Antibody substitutions against a bacterial GIY-YIG domain-containing protein

The target is a bacterial GIY-YIG domain-containing protein: MEYFVYIMTNKSKGTLYIGITNNLIRRVYEHKNELTDGFTKKYKIKRLVHFEVFDYVHNALQREKTLKHWKRDWKIRLIEELNPQWKDLWETICS

The starting antibody Fv, with heavy (H:) and light (L:) chains each numbered sequentially: VH: QITLKESGPTLVKPTQTLTLTCTFSGFSLSTYVVGVSWIRQPPGKALEWLALINYDDDTKNNPSLKSRLTVTKDTSKNQVVLTMTNMDPVDTATYYCARIGSGPQHDYWGQGTLVTVSS VL: DIQMTQSPSSLSTSVGDRVTITCRASQGIEIMLAWYQQKPGKAPKLLIYEASVLQSGVASRFSGSGSGTDFTFTISSLQPEDVATYFCQQRYEYPVTFGQGTKLEIK

Folding the sequences together gives this model.
Amino acid sequence: MEYFVYIMTNKSKGTLYIGITNNLIRRVYEHKNELTDGFTKKYKIKRLVHFEVFDYVHNALQREKTLKHWKRDWKIRLIEELNPQWKDLWETICS
Amino acid sequence: QITLKESGPTLVKPTQTLTLTCTFSGFSLSTYVVGVSWIRQPPGKALEWLALINYDDDTKNNPSLKSRLTVTKDTSKNQVVLTMTNMDPVDTATYYCARIGSGPQHDYWGQGTLVTVSS
Amino acid sequence: DIQMTQSPSSLSTSVGDRVTITCRASQGIEIMLAWYQQKPGKAPKLLIYEASVLQSGVASRFSGSGSGTDFTFTISSLQPEDVATYFCQQRYEYPVTFGQGTKLEIK
Repeated sequence: MEYFVYIMTNKSKGTLYIGITNNLIRRVYEHKNELTDGFTKKYKIKRLVHFEVFDYVHNALQREKTLKHWKRDWKIRLIEELNPQWKDLWETICS
Repeated sequence: QITLKESGPTLVKPTQTLTLTCTFSGFSLSTYVVGVSWIRQPPGKALEWLALINYDDDTKNNPSLKSRLTVTKDTSKNQVVLTMTNMDPVDTATYYCARIGSGPQHDYWGQGTLVTVSS
Repeated sequence: DIQMTQSPSSLSTSVGDRVTITCRASQGIEIMLAWYQQKPGKAPKLLIYEASVLQSGVASRFSGSGSGTDFTFTISSLQPEDVATYFCQQRYEYPVTFGQGTKLEIK
């Protein structure tokens, strides 16, 4: 079973949302179609800009907690390491 | 299982151009948020990062060598190619390719290939 | 470029002993530091990233700590298979840079 910690945004260097899921494609689809009320719907956060894969839920939970407490600059650096143009990774995960 | 392997000449003459190929399996540069770096280690010295190319064709080169380095990829063959011009004996080193995973660490490395530059 | 300085350059100790290696960055790198093990004739193996996070499949006797400029790598109880050279690496900015290494031997 794979677990994902992911970062969504509304624009380059925009509002960042950090989530965890065991089904990244379904969860990002839900965010893109505003299928859940809350933060991401309110701020129209629809762009997947980063994700990490874990074999064990404990490691993913700890990573999500860590990233949620990171400074904004640290999260931006993390995203820009492999995604400097802040491209939506939706097509990448769907292929 | 993720693996990487370097291939290319083991002996080059000064001023020649070195071309090294990294062939990998167990991941793809077209469907994952990953990259491949080239890193070298002169005998008895520290590792030196050279360049990377990511899934999205974005590249970074070490500024100290940037005019000498070109990194390209062929995703259909699972290959990344390093080209380094104007080789010099100080460039003698073991050359590694390594994957940069999405958390972005050099998590898998090839066995390395020793390249000797001498007349 | 950010310079990484390791100490000691070599270390000889006994099986079962606690091993401590340090790494200093020439400027603040927050927690963006990794530790690698390299055995002779082999490629480096990632042990620890983000200063303190164990890579999957790595033994729990390995640990790391630190932030900013000063970092520590620890083997809690040295095993014979731990004979290797250990390197730190920063990824705070490109080019990523490595320490000179610490050669660990058993007495």

All structures and binding effects described here are computed predictions, not measurements.

Trial 1. Does H:S102->A + L:E30->Y + L:Y92->R leave binding unchanged?

Prediction: No, binding falls sharply. In the starting design, H:S102 grazes the target strand from H50 to V53, L:E30 hydrogen-bonds to target W74, and L:Y92 lies against target R77. The variant cannot be placed reliably, and no single substitution can be blamed. The starting design remains the current lead.

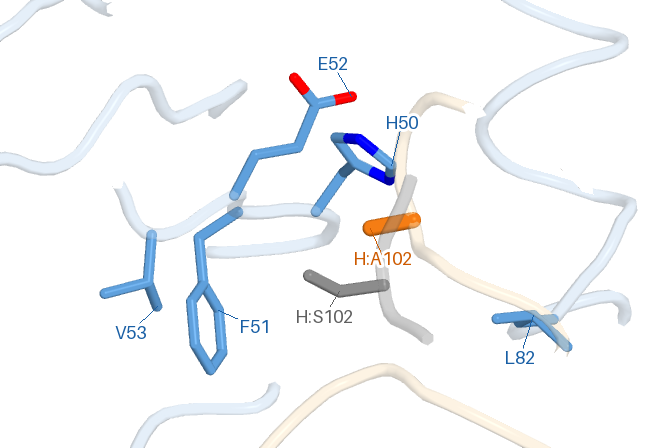
H:S102->A near target H50 to V53 and L82, with the old side chain gray, the new one orange and target residues blue. These views use one predicted model apiece and draw its polar contacts as dashes; a bond that most other predictions lack is treated as absent in the text.

Trial 2. What is the expected effect of L:R91->Y on binding?

Prediction: It should greatly diminish binding. This CDR-L3 arginine only brushes target E81, yet tyrosine leaves no dependable model of the complex. The positive charge near E81 may matter, or the ring may fit poorly.

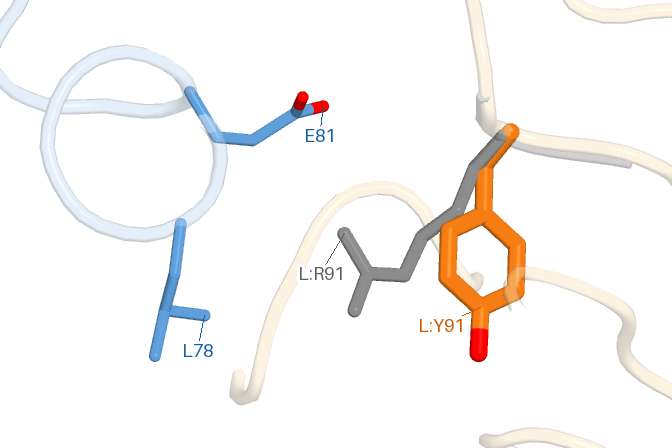
L:R91->Y overlaid on the earlier pose, with target L78 and E81.

Trial 3. How does H:T31->S + H:D56->Y + L:I31->W change affinity?

Prediction: It probably lowers it. Originally, H:T31 skims target T92 and S95, H:D56 forms a salt bridge with target K87, and L:I31 rests on target W70 and W74. Losing the charge pair is a plausible cost, but the new arrangement is uncertain and the effects cannot be separated.

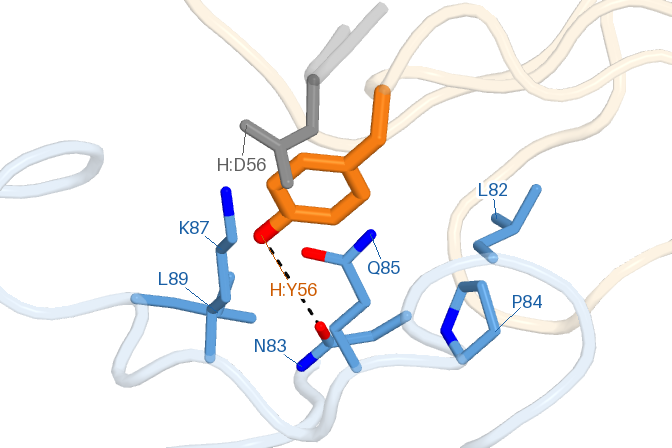
H:D56->Y with target residues including P84, K87 and L89.

Trial 4. Is H:Y32->K + H:G35->D + H:G101->P likely to strengthen binding?

Prediction: No, it probably weakens it severely. H:Y32 lightly touches target T92, as both glycines do target L82. No convincing pose emerges afterward. Aspartate may bring charge too near the leucine, or proline may distort CDR-H3.

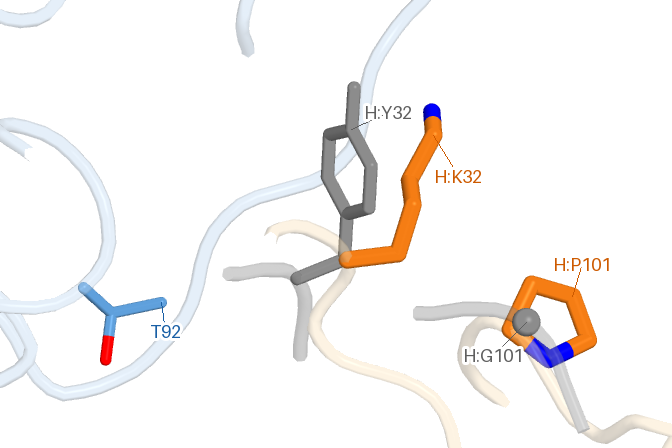
H:Y32->K + H:G101->P overlaid on the earlier pose, with target T92.

Trial 5. Does H:G101->D strengthen or weaken the complex?

Prediction: It weakens it greatly, leaving the binding geometry unresolved. The glycine's faint contact with target L82 hardly explains this. The loop may need glycine's flexibility or lack room for a charged side chain.

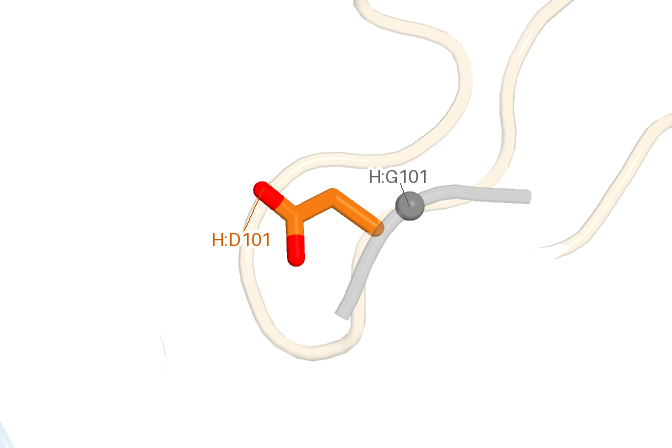
H:G101->D, with no target residue close enough to draw.

Trial 6. Does L:E50->F hold the target more firmly than the current lead does?

Prediction: No, far less firmly. The CDR-L2 glutamate pairs with target R63 and lies against target W70. Phenylalanine yields no trustworthy pose, which suggests that an aromatic ring cannot make up for the salt bridge.

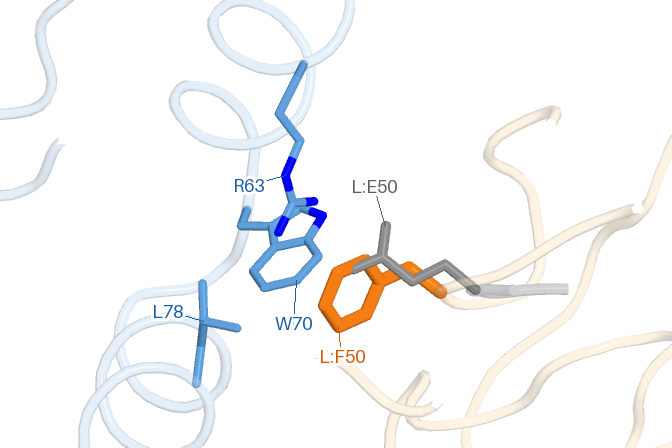
L:E50->F with target R63, W70 and L78.

Trial 7. Does H:V36->E + H:S102->T + L:R91->L leave binding unchanged?

Prediction: No, binding drops steeply. H:V36 has no persistent target contact, the other two touch only lightly, and the variant's placement is unclear. Glutamate might disturb the heavy domain's fold, while removing L:R91 may repeat the cost seen in trial 2.

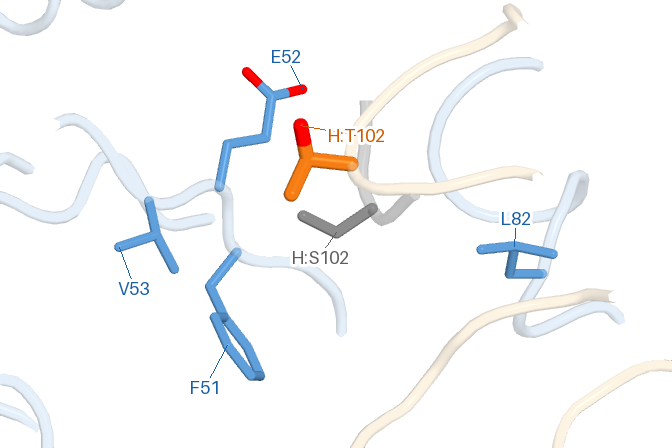
H:S102->T overlaid on the earlier pose, with target F51, E52, V53 and L82.

Trial 8. What effect is L:Y92->T expected to have on binding?

Prediction: Little or none. The tyrosine leans on target R77 and hydrogen-bonds to it through its own backbone. Threonine scarcely reaches R77, and L:Y94 also stops packing against target E81. These contacts appear dispensable, but the substitution is not kept.

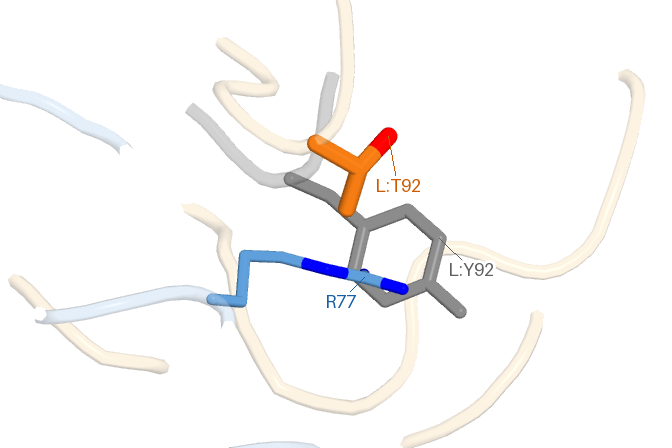
L:Y92->T with target R77.

Trial 9. How does L:Y94->L change affinity?

Prediction: It probably leaves it about the same. This CDR-L3 tyrosine rests on and hydrogen-bonds to target E81, whereas leucine makes no lasting contact. H:P104 also loses its packing against target L78. The tyrosine seems to contribute little, and the starting design stays the current lead.

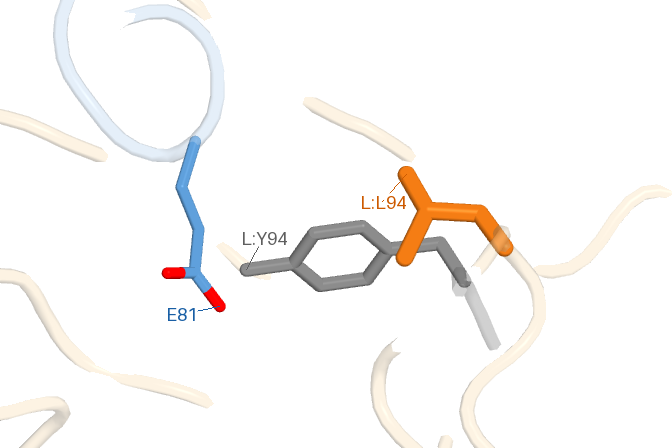
L:Y94->L with target E81.

Trial 10. Is L:Y94->K likely to strengthen binding?

Prediction: Yes, likely. Lysine replaces the tyrosine's hydrogen bond with a salt bridge to E81, on a target helix. Since leucine made little difference, the gain probably comes from complementary charge rather than removal of the ring. This variant becomes the current lead.

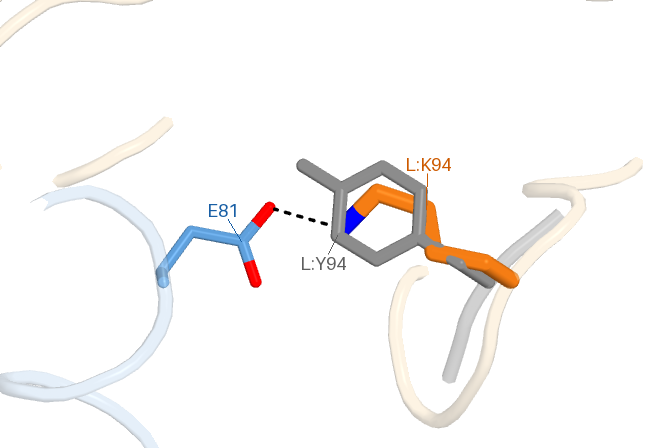
L:Y94->K with target E81.

Trial 11. Does L:M32->F strengthen or weaken the complex?

Prediction: It strengthens it. The CDR-L1 methionine contacts target W74 and R77. Phenylalanine settles against W74 in this model, and nearby L:E30 gains a salt bridge to target K71. A rigid ring may suit the tryptophan better and help position the loop. The substitution is carried forward.

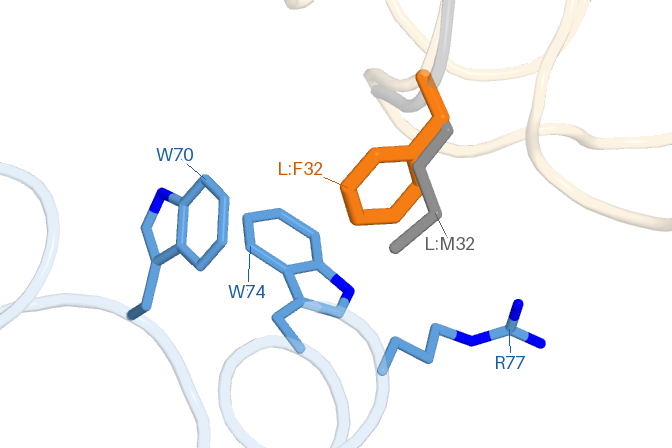
L:M32->F with target W70, W74 and R77.

Trial 12. Does H:Y32->D + H:D58->V + H:I100->L hold the target more firmly than the current lead does?

Prediction: Yes, more firmly. H:D32 gives up the tyrosine's marginal contact with target T92, H:V58 meets target P84 as the aspartate did, and H:L100 packs against target L82, which isoleucine only grazed. A better nonpolar fit around L82 and P84 is plausible, though no substitution is tested alone. All three join the current lead.

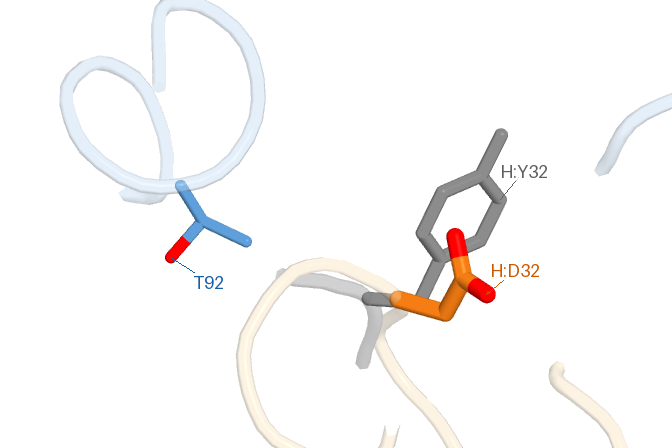
H:Y32->D with target T92.

Trial 13. Does H:S102->I leave binding unchanged?

Prediction: No, binding goes down. In the current lead, this CDR-H3 serine hydrogen-bonds to the backbone of target F51 and touches target E52. Isoleucine contacts both but has no hydroxyl to offer, and the backbone hydrogen bond from H:G103 to target R63 disappears too. Nonpolar bulk apparently cannot replace these polar links.

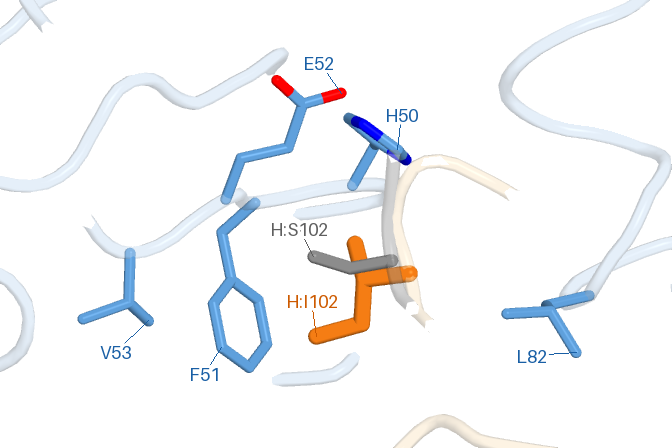
H:S102->I with target H50 to V53 and L82.

Trial 14. What is the expected effect of L:V96->W on binding?

Prediction: Essentially none. The CDR-L3 valine has no consistent target contact, while tryptophan reaches target E81 and H:P104 gains packing against target L82. The added contacts bring no clear benefit, so valine stays.

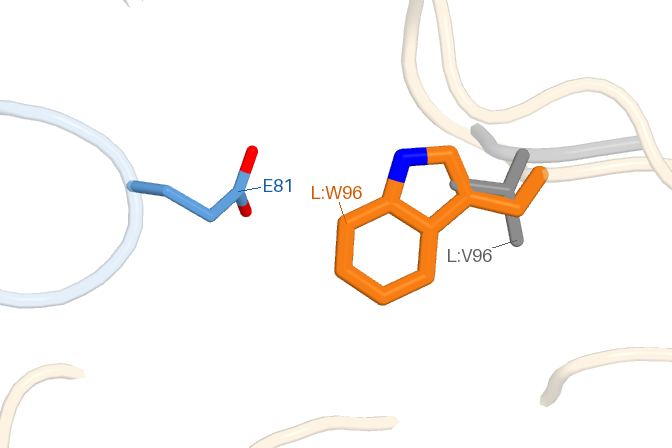
L:V96->W with target E81.

Trial 15. How does H:N54->Y + H:G103->H + H:P104->F change affinity?

Prediction: It probably lowers it a great deal. In CDR-H2, H:Y54 trades the asparagine's hydrogen bond to the target backbone at L82 for one at E81, and lies against target L82 and P84. In CDR-H3, H:H103 loses the backbone bond to target R63 and merely brushes target E52. H:F104 gives up the proline's packing against target L78 and E81, and H:S102 lets go of target F51 and E52.

Elsewhere, L:R91 gains a salt bridge to target E81 and L:Y92 a hydrogen bond to target R77, but L:E30 comes close to the like-charged target D73. Disruption of CDR-H3 may outweigh the gains, although the individual effects are unknown.

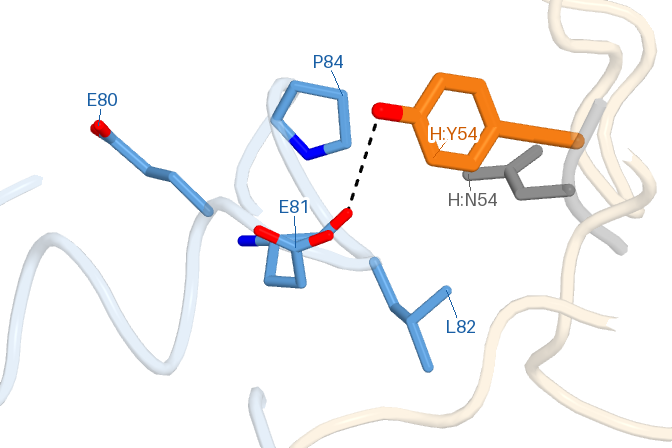
H:N54->Y with target E80, E81, L82 and P84.

Trial 16. Is H:V33->S likely to strengthen binding?

Prediction: No, it is probably neutral. The CDR-H1 valine sits against target F51 and L89. Serine retains only F51, and H:S102 loses its packing against target E52. These losses seem tolerable, and the current lead is unchanged.

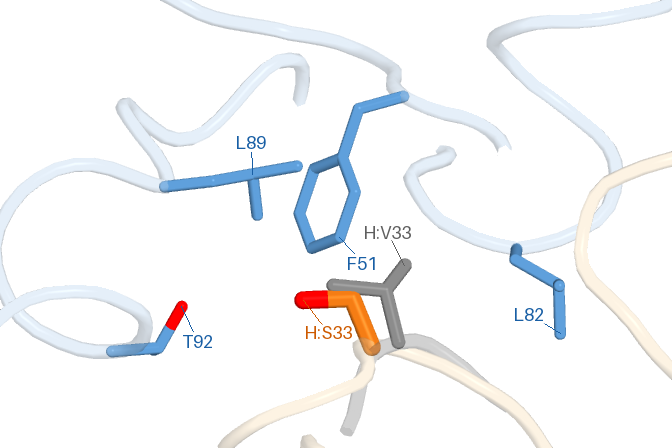
H:V33->S with target F51, L82, L89 and T92.

The best design overall comes from trial 12 and is predicted to bind far better than the start. It carries H:Y32->D + H:D58->V + H:I100->L + L:M32->F + L:Y94->K, and its interface is modelled with confidence.

Final sequence: VH: QITLKESGPTLVKPTQTLTLTCTFSGFSLSTDVVGVSWIRQPPGKALEWLALINYDDVTKNNPSLKSRLTVTKDTSKNQVVLTMTNMDPVDTATYYCARLGSGPQHDYWGQGTLVTVSS VL: DIQMTQSPSSLSTSVGDRVTITCRASQGIEIFLAWYQQKPGKAPKLLIYEASVLQSGVASRFSGSGSGTDFTFTISSLQPEDVATYFCQQRYEKPVTFGQGTKLEIK

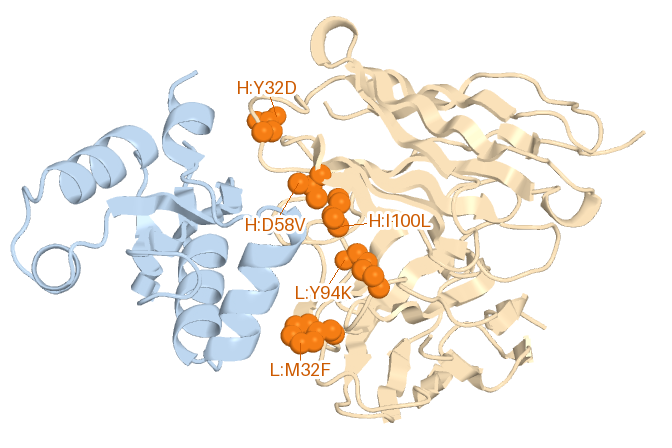
The final complex, with the target pale blue, the binder pale orange and side chains that differ from the start as orange spheres.

The predictions favor a binder that complements this target's charges: lysine at L:94 for target E81, and acidic residues at L:50, L:30 and H:56 for target R63, K71 and K87, respectively. Single substitutions support the first two most directly.

They also favor an aromatic ring at L:32, which in the final model lies against target W74 and R77, with L:I31 also contacting W74. Further packing comes from H:L100 on target L82, H:V58 on target P84, H:Y55 on target L89 and H:P104 on target L78 and E81, though none is tested alone. Small polar side chains at H:102 and H:54 supply hydrogen bonds to the target backbone.

Finally, the predictions favor retaining L:R91 and keeping CDR-H3 compact, with its glycines and proline intact. Threonine at L:92, serine at H:33 and tryptophan at L:96 are tolerated without benefit. The changes to avoid are aspartate at H:101, hydrophobic bulk at H:102, and aromatic rings in place of the charges at L:50 or L:91.